# Tuning a minibinder against a putative bacterial transcriptional regulator

Target sequence: MNIEKIRKRYIPMSETMFYILFSLQEERHGYAIMQYVRKLTKERIILGAGTIYQSLGKLESDGLIIHVKEIDRKKIYAITDTGEQILLEEAQRIKEIYHIVEGLL

Starting binder: NEENETPEEKRERQVRRVLMYGLKKLVDKVYENDKLSPAQRAKRLSIIARLMMAVEERYGPSDDEDDDMDEDSFLDAIDFLAAQ

The predicted pose of the binder on its target:
Amino acid sequence: MNIEKIRKRYIPMSETMFYILFSLQEERHGYAIMQYVRKLTKERIILGAGTIYQSLGKLESDGLIIHVKEIDRKKIYAITDTGEQILLEEAQRIKEIYHIVEGLL
Amino acid sequence: NEENETPEEKRERQVRRVLMYGLKKLVDKVYENDKLSPAQRAKRLSIIARLMMAVEERYGPSDDEDDDMDEDSFLDAIDFLAAQ
């Protein structure tokens, strides 16, 4: 899939998808993703196993993450170069929004 | 948590654990099937994920004990439920 189709599909990104993709800048298994996002968001976002596996399937199918290996029956995932590019583009979109609303804060 | 658990809460936790173990085994089978395209894998994972969501909605969220469940723990949970 070319990058323009991926941009259209993923930008703007849902908050759930953003944090899952963000967490996979390091290799993680599914439950570790939940723990990381929970801590990062100070308990605001607690991802269930179903949400995680649905997101992982979509991200892998579109080439934003890969299944790297399996350790102790846990499937390990990591972000790809394409995923990293899309993550950074979405982060830039969010930065632009922040600057617009900054005065309200 | 488990220490102040009612009998019904304990039963529902074990039902959740048993169901999630089975669903995780189905995830394993999806990854073991090297004949699946990425789109086919995602579709099968989506179906399993929706079942996981239903289990979590009915019986509560999974925890790290559920993530570490092995066959012996699964059989212990089955034995507990059978005795109910």

All structures and outcomes here came from a computational model and were not tested experimentally.

## Facing the target's strands

The starting binder was the first template. The first candidate changed its Tyr31 to Ile and Arg41 to Gln. Tyr31 had hydrogen-bonded to target Glu60 and Tyr77 and rested against target His67 and Lys75, while Arg41 formed a salt bridge with target Glu60. The predicted grip loosened greatly. No reliable pose emerged, perhaps because both links to target Glu60 were disturbed.

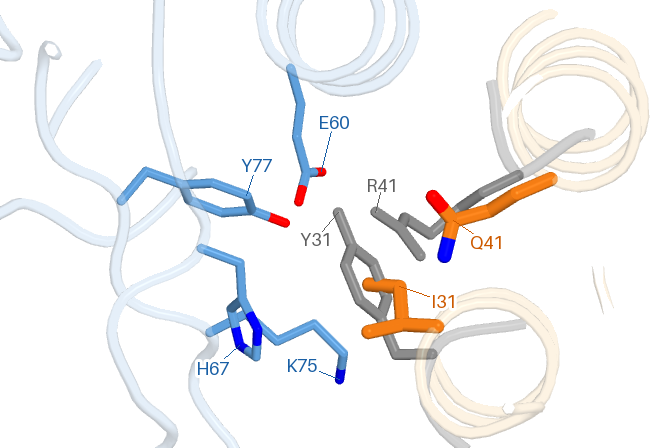
Tyr31 to Ile and Arg41 to Gln overlaid on the template's pose near target Glu60, His67, Lys75 and Tyr77, with old side chains gray, new ones orange and target residues blue. Throughout, dashed lines are the polar contacts of just the one model drawn; a bond that most other predictions lack is treated as absent in the text.

Next came Asp28 to Glu, Arg41 to Asp and Asp68 to Ala, at positions salt-bridged to target Lys75, Glu60 and Lys74, respectively. Predicted binding deteriorated sharply. The placement was uncertain, but Asp41 would be expected to repel target Glu60.

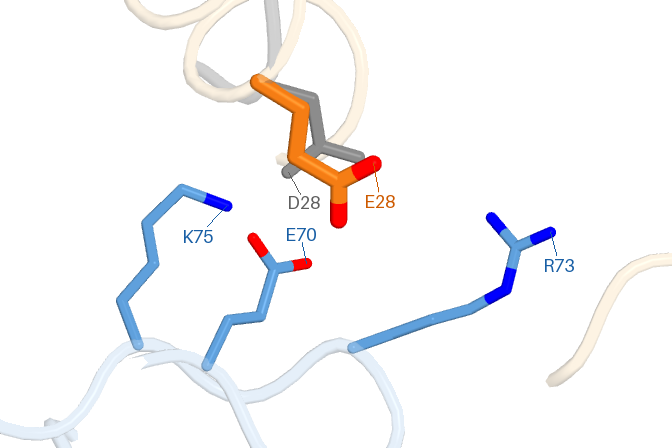
Asp28 to Glu overlaid on the template's pose near target Glu70, Arg73 and Lys75.

Another candidate combined Tyr31 to Phe, Glu56 to Met and Asp67 to Ala. Glu56 had hydrogen-bonded to the backbone of target Ala49 and Gly50, and Asp67 had contacted target Tyr31 and Lys74. This binder was predicted to bind far more weakly. It found no dependable pose, plausibly because each mutation removed a polar group used at the interface.

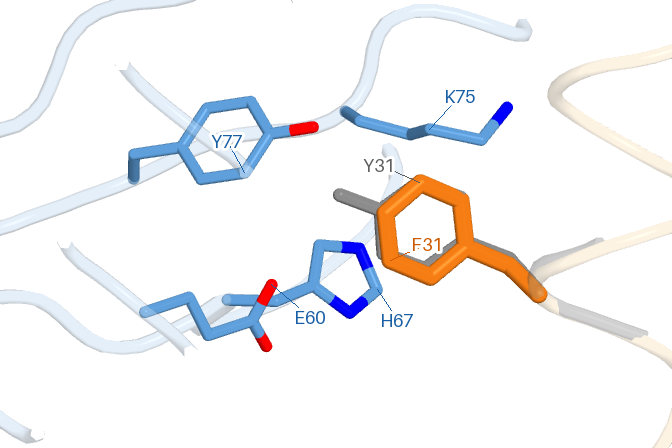
Tyr31 to Phe overlaid on the template's pose near target Glu60, His67, Lys75 and Tyr77.

## Helix 2 and the target helix beginning at Ala49

Binder Glu12 to Arg was paired with Ala49 to Gly. Glu12 had no lasting contact, whereas Ala49 lay against target Gly50, Tyr53 and Gln54. The modelled grip stayed about the same, and the template was kept. Gly49 only grazed target Gly50, but binder Leu45 settled against target Gly57, possibly compensating.

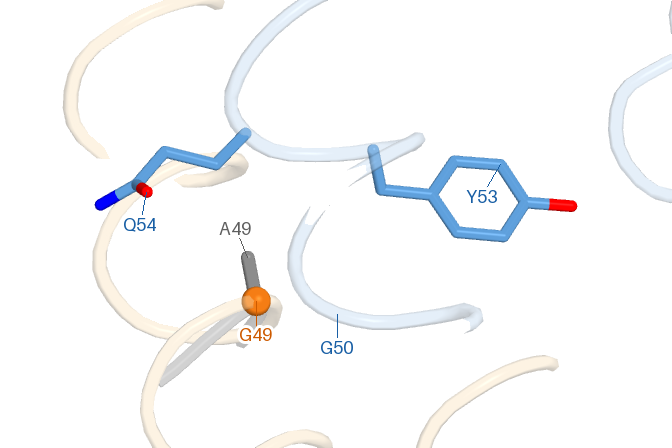
Ala49 to Gly beside target Gly50, Tyr53 and Gln54.

Leu45 to Met was tried with Glu56 to Gln. Leu45 had brushed target Tyr53 and Gly57, and Glu56 bonded to the target backbone. Computed binding fell steeply, and the pose was unresolved. A helix's first turn exposes backbone NH groups that favor a negative charge, so neutral glutamine may have been a poor substitute.

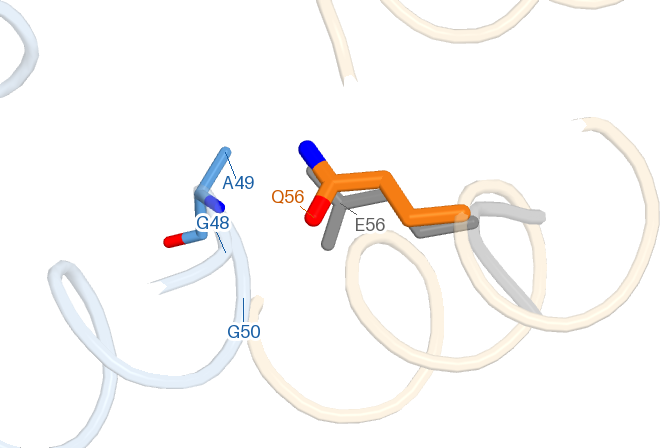
Glu56 to Gln overlaid on the template's pose near target Gly48, Ala49 and Gly50.

The next mutations were Asp28 to Asn and Met52 to Tyr. Asp28 had paired with target Lys75, and Met52 had covered target Ala49, Gly50 and Tyr53. Weaker binding was predicted. With the pose in doubt, either the lost charge or the bulky ring could have been responsible.

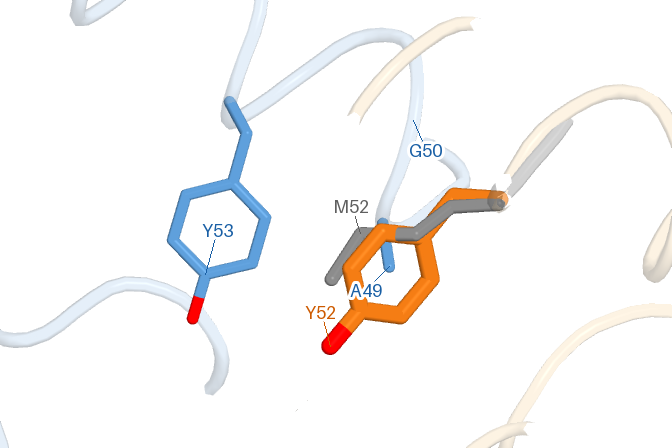
Met52 to Tyr beside target Ala49, Gly50 and Tyr53.

Arg41 to Ser and Glu56 to Tyr replaced the binder's links to target Glu60 and the target backbone. The predicted grip slackened drastically. The model could not place this candidate reliably; serine was probably too short for its partner, and tyrosine a poor mimic of a carboxylate.

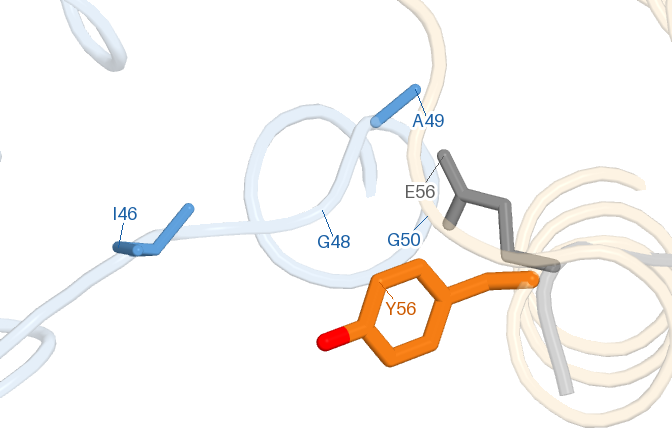
Glu56 to Tyr overlaid on the template's pose near target Ile46, Gly48, Ala49 and Gly50.

Ala49 to Asn, Met53 to Leu and Asp68 to Thr followed. Ala49 and Met53 had both lain against target Gly50 and Gln54, and Asp68 had paired with target Lys74. Modelled binding worsened greatly. No convincing pose formed, perhaps through crowding against the target helix or loss of the salt bridge.

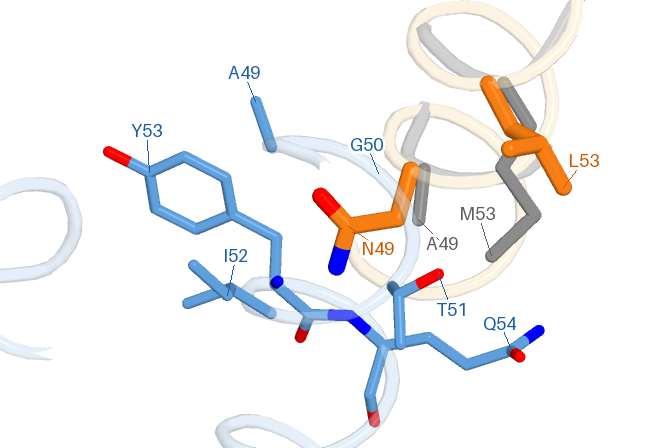
Ala49 to Asn and Met53 to Leu overlaid on the template's pose along target Ala49 through Gln54.

Ser46 to Gly accompanied Glu56 to Arg. Ser46 had skimmed target Gln54, while Glu56 met the start of the target helix. This binder was expected to bind much more weakly. Its position was uncertain, but a positive charge would suit those backbone NH groups badly, and glycine can destabilize a helix.

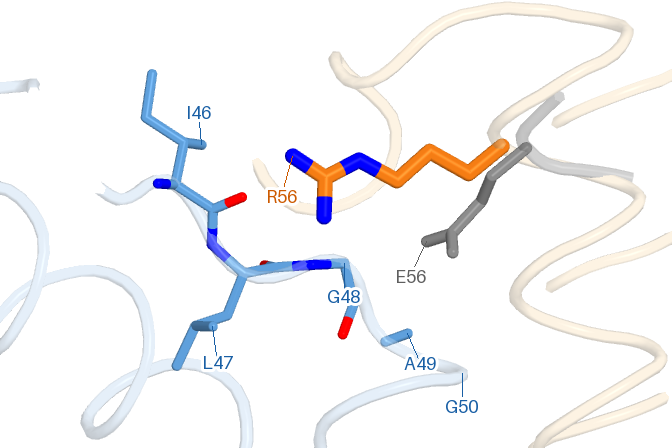
Glu56 to Arg overlaid on the template's pose along target Ile46 through Gly50.

## Across binder helices 2 and 3

One candidate carried Ala39 to Glu and Asp67 to Glu. Ala39 had grazed target Ser61, and Asp67 had rested on target Tyr31 while pairing with target Lys74. The predicted grip tightened, making this the template. Both new residues kept the old contacts, which left the gain unexplained.

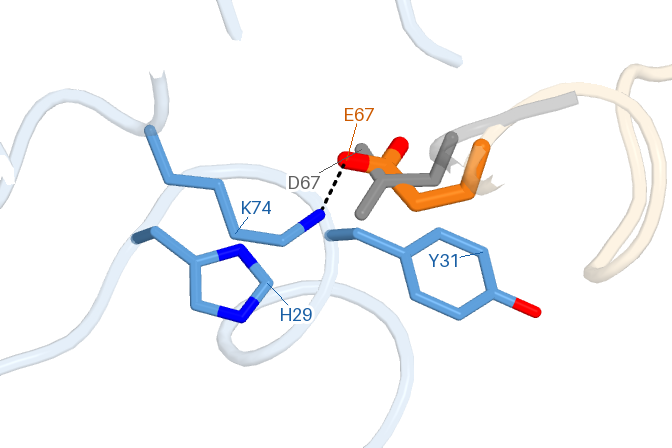
Asp67 to Glu beside target His29, Tyr31 and Lys74.

Ala42 to Gly, Ala49 to Gly and Asp63 to Pro were then combined. Ala42 had sat on target Gly57, Ala49 on target Gly50 and Gln54, and Asp63 had brushed target Tyr31. Computed binding improved greatly, and all three mutations were carried forward.

The glycines touched the target lightly, and Pro63 made no steady contact. Binder Leu45 gained packing against target Tyr53 and Leu56, and binder Val27 against target Lys75, although binder Glu56 lost some packing and Asp64 a hydrogen bond. Smaller residues may have let helix 2 reseat, but Gly49 had brought no gain in its earlier pairing, and no single mutation could be credited.

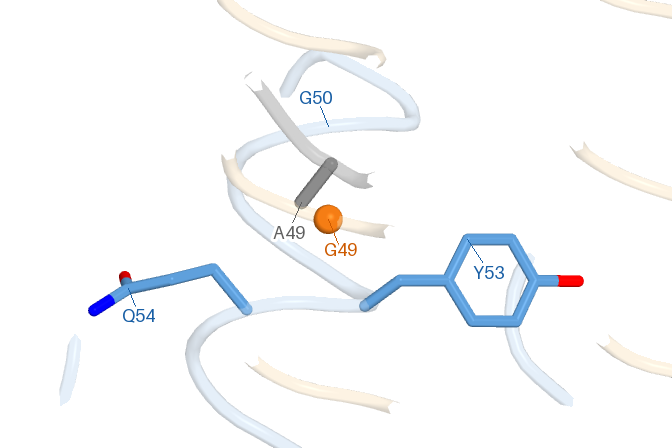
Ala49 to Gly beside target Gly50, Tyr53 and Gln54.

The following candidate had Tyr31 to Val, Leu45 to Met and Glu67 to Lys. Tyr31 had bonded to target Glu60 and Tyr77, Leu45 lay on target Tyr53, Leu56 and Gly57, and Glu67 on target Tyr31. Far weaker binding was predicted. Met45 and Lys67 preserved their contacts, but Val31 reached only target Lys75, and binder Asp28 lost its salt bridge. The missing ring and hydroxyl likely hurt, as might a positive charge near target Lys74.

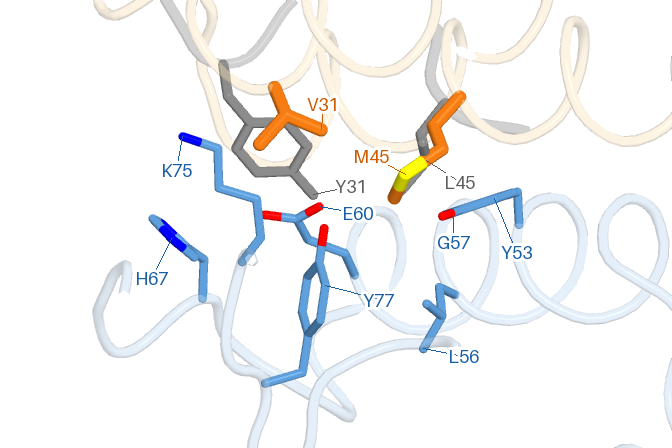
Leu45 to Met and Tyr31 to Val among target Tyr53, Leu56, Gly57, Glu60, His67, Lys75 and Tyr77.

Leu45 to Val and Ser46 to Val altered neighbors that both rested on target Gly57. The modelled grip strengthened, and this became the template. Val45 kept target Tyr53 and Gly57 but released target Leu56, while Val46 added target Lys58. Binder Pro63 now met target Met34, and binder Glu67 regained its salt bridge to target Lys74. Compact nonpolar side chains probably fitted well over the target's glycine.

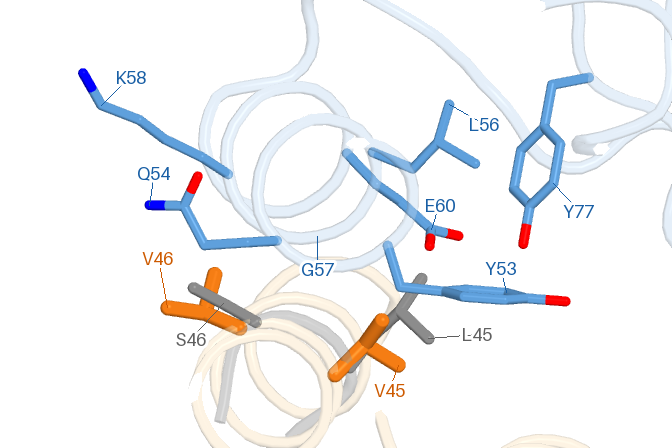
Leu45 to Val and Ser46 to Val among target Tyr53, Gln54, Leu56, Gly57, Lys58, Glu60 and Tyr77.

## Around binder Tyr31 and target Tyr31

Binder Tyr31 to Met and Arg41 to Gln changed both polar partners of target Glu60. Predicted binding declined. Met31 still packed against target Glu60, His67 and Lys75 but made no hydrogen bonds, and Gln41 only grazed target Glu60. Packing apparently could not replace the polar links.

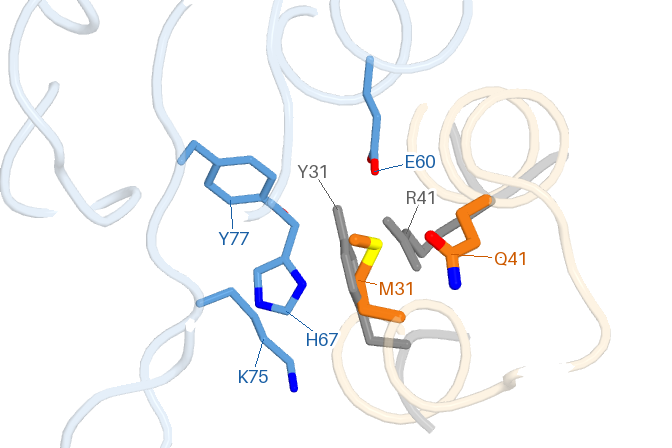
Tyr31 to Met and Arg41 to Gln beside target Glu60, His67, Lys75 and Tyr77.

Met20 to Ser was tested with Asp64 to Asn. Met20 had skimmed target Ala49, and Asp64 had hydrogen-bonded to target Tyr31. This binder was predicted to bind more weakly. Neither new residue held a contact, and binder Pro63 and Glu67 slipped from target Met34 and Lys74, suggesting that Asp64 had helped position helix 3.

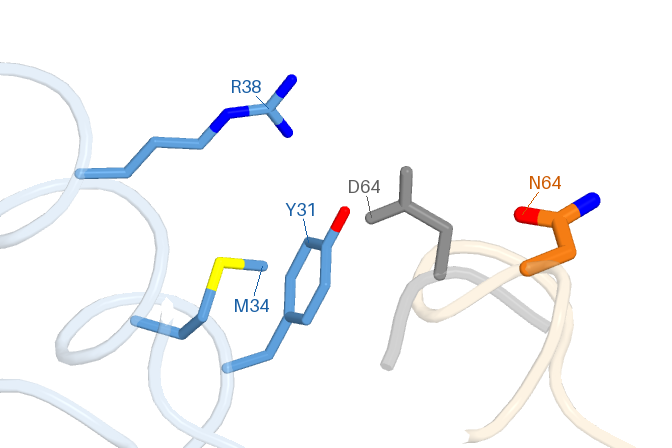
Asp64 to Asn near target Tyr31, Met34 and Arg38.

Binder Tyr31 to His came with Glu56 to Asp, at positions bonded to target Glu60 and Tyr77 and to the target backbone, respectively. The computed grip loosened greatly. His31 retained tyrosine's contacts, but Asp56 lost the backbone hydrogen bonds, probably for lack of reach. The salt bridges of binder Asp28 and Arg41 also disappeared.

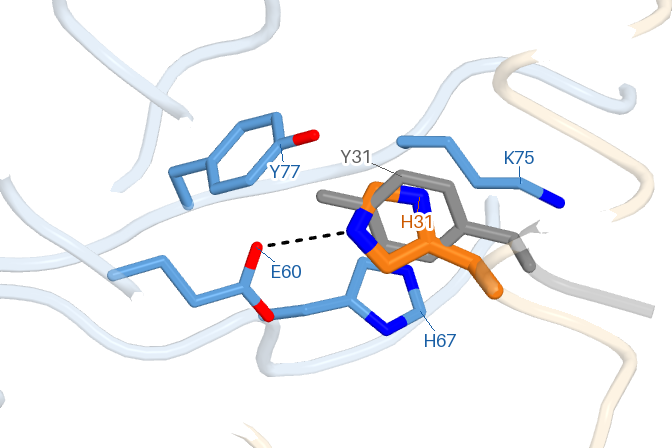
Tyr31 to His beside target Glu60, His67, Lys75 and Tyr77.

## What the target wants

The best design carried Ala39 to Glu, Ala42 to Gly, Leu45 to Val, Ser46 to Val, Ala49 to Gly, Asp63 to Pro and Asp67 to Glu. It was predicted to bind far better than the starting binder, with a confidently modelled interface.

Final binder: NEENETPEEKRERQVRRVLMYGLKKLVDKVYENDKLSPEQRGKRVVIIGRLMMAVEERYGPSPDEDEDMDEDSFLDAIDFLAAQ

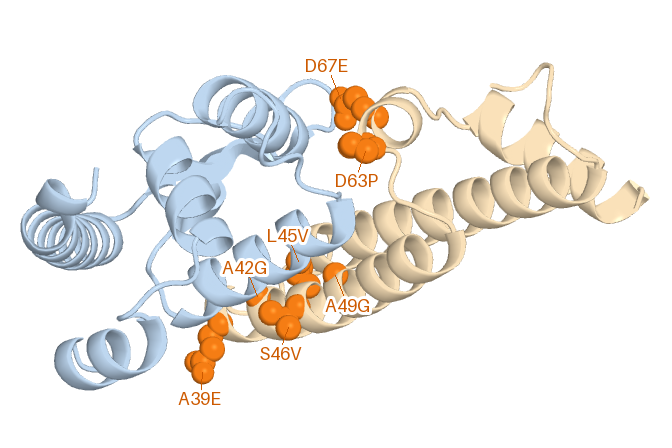
The final complex, with the target pale blue, the binder pale orange and changed side chains as orange spheres.

The predictions favored binder Tyr31 and Arg41 as partners for target Glu60, and a full-length glutamate at binder position 56 for the backbone of target Ala49 and Gly50. Along the target helix, they favored binder glycines at 42 and 49, valines at 45 and 46, and methionines at 52 and 53. Acidic binder residues at 28, 64 and 67 suited target Lys75, Tyr31 and Lys74, respectively, with binder Pro63 against target Met34.

The changes to avoid were replacing binder Tyr31, Arg41 or Glu56, removing those acidic charges, and adding bulk at binder positions 49 or 52. Because mutations always came in groups, each of these preferences remained an inference.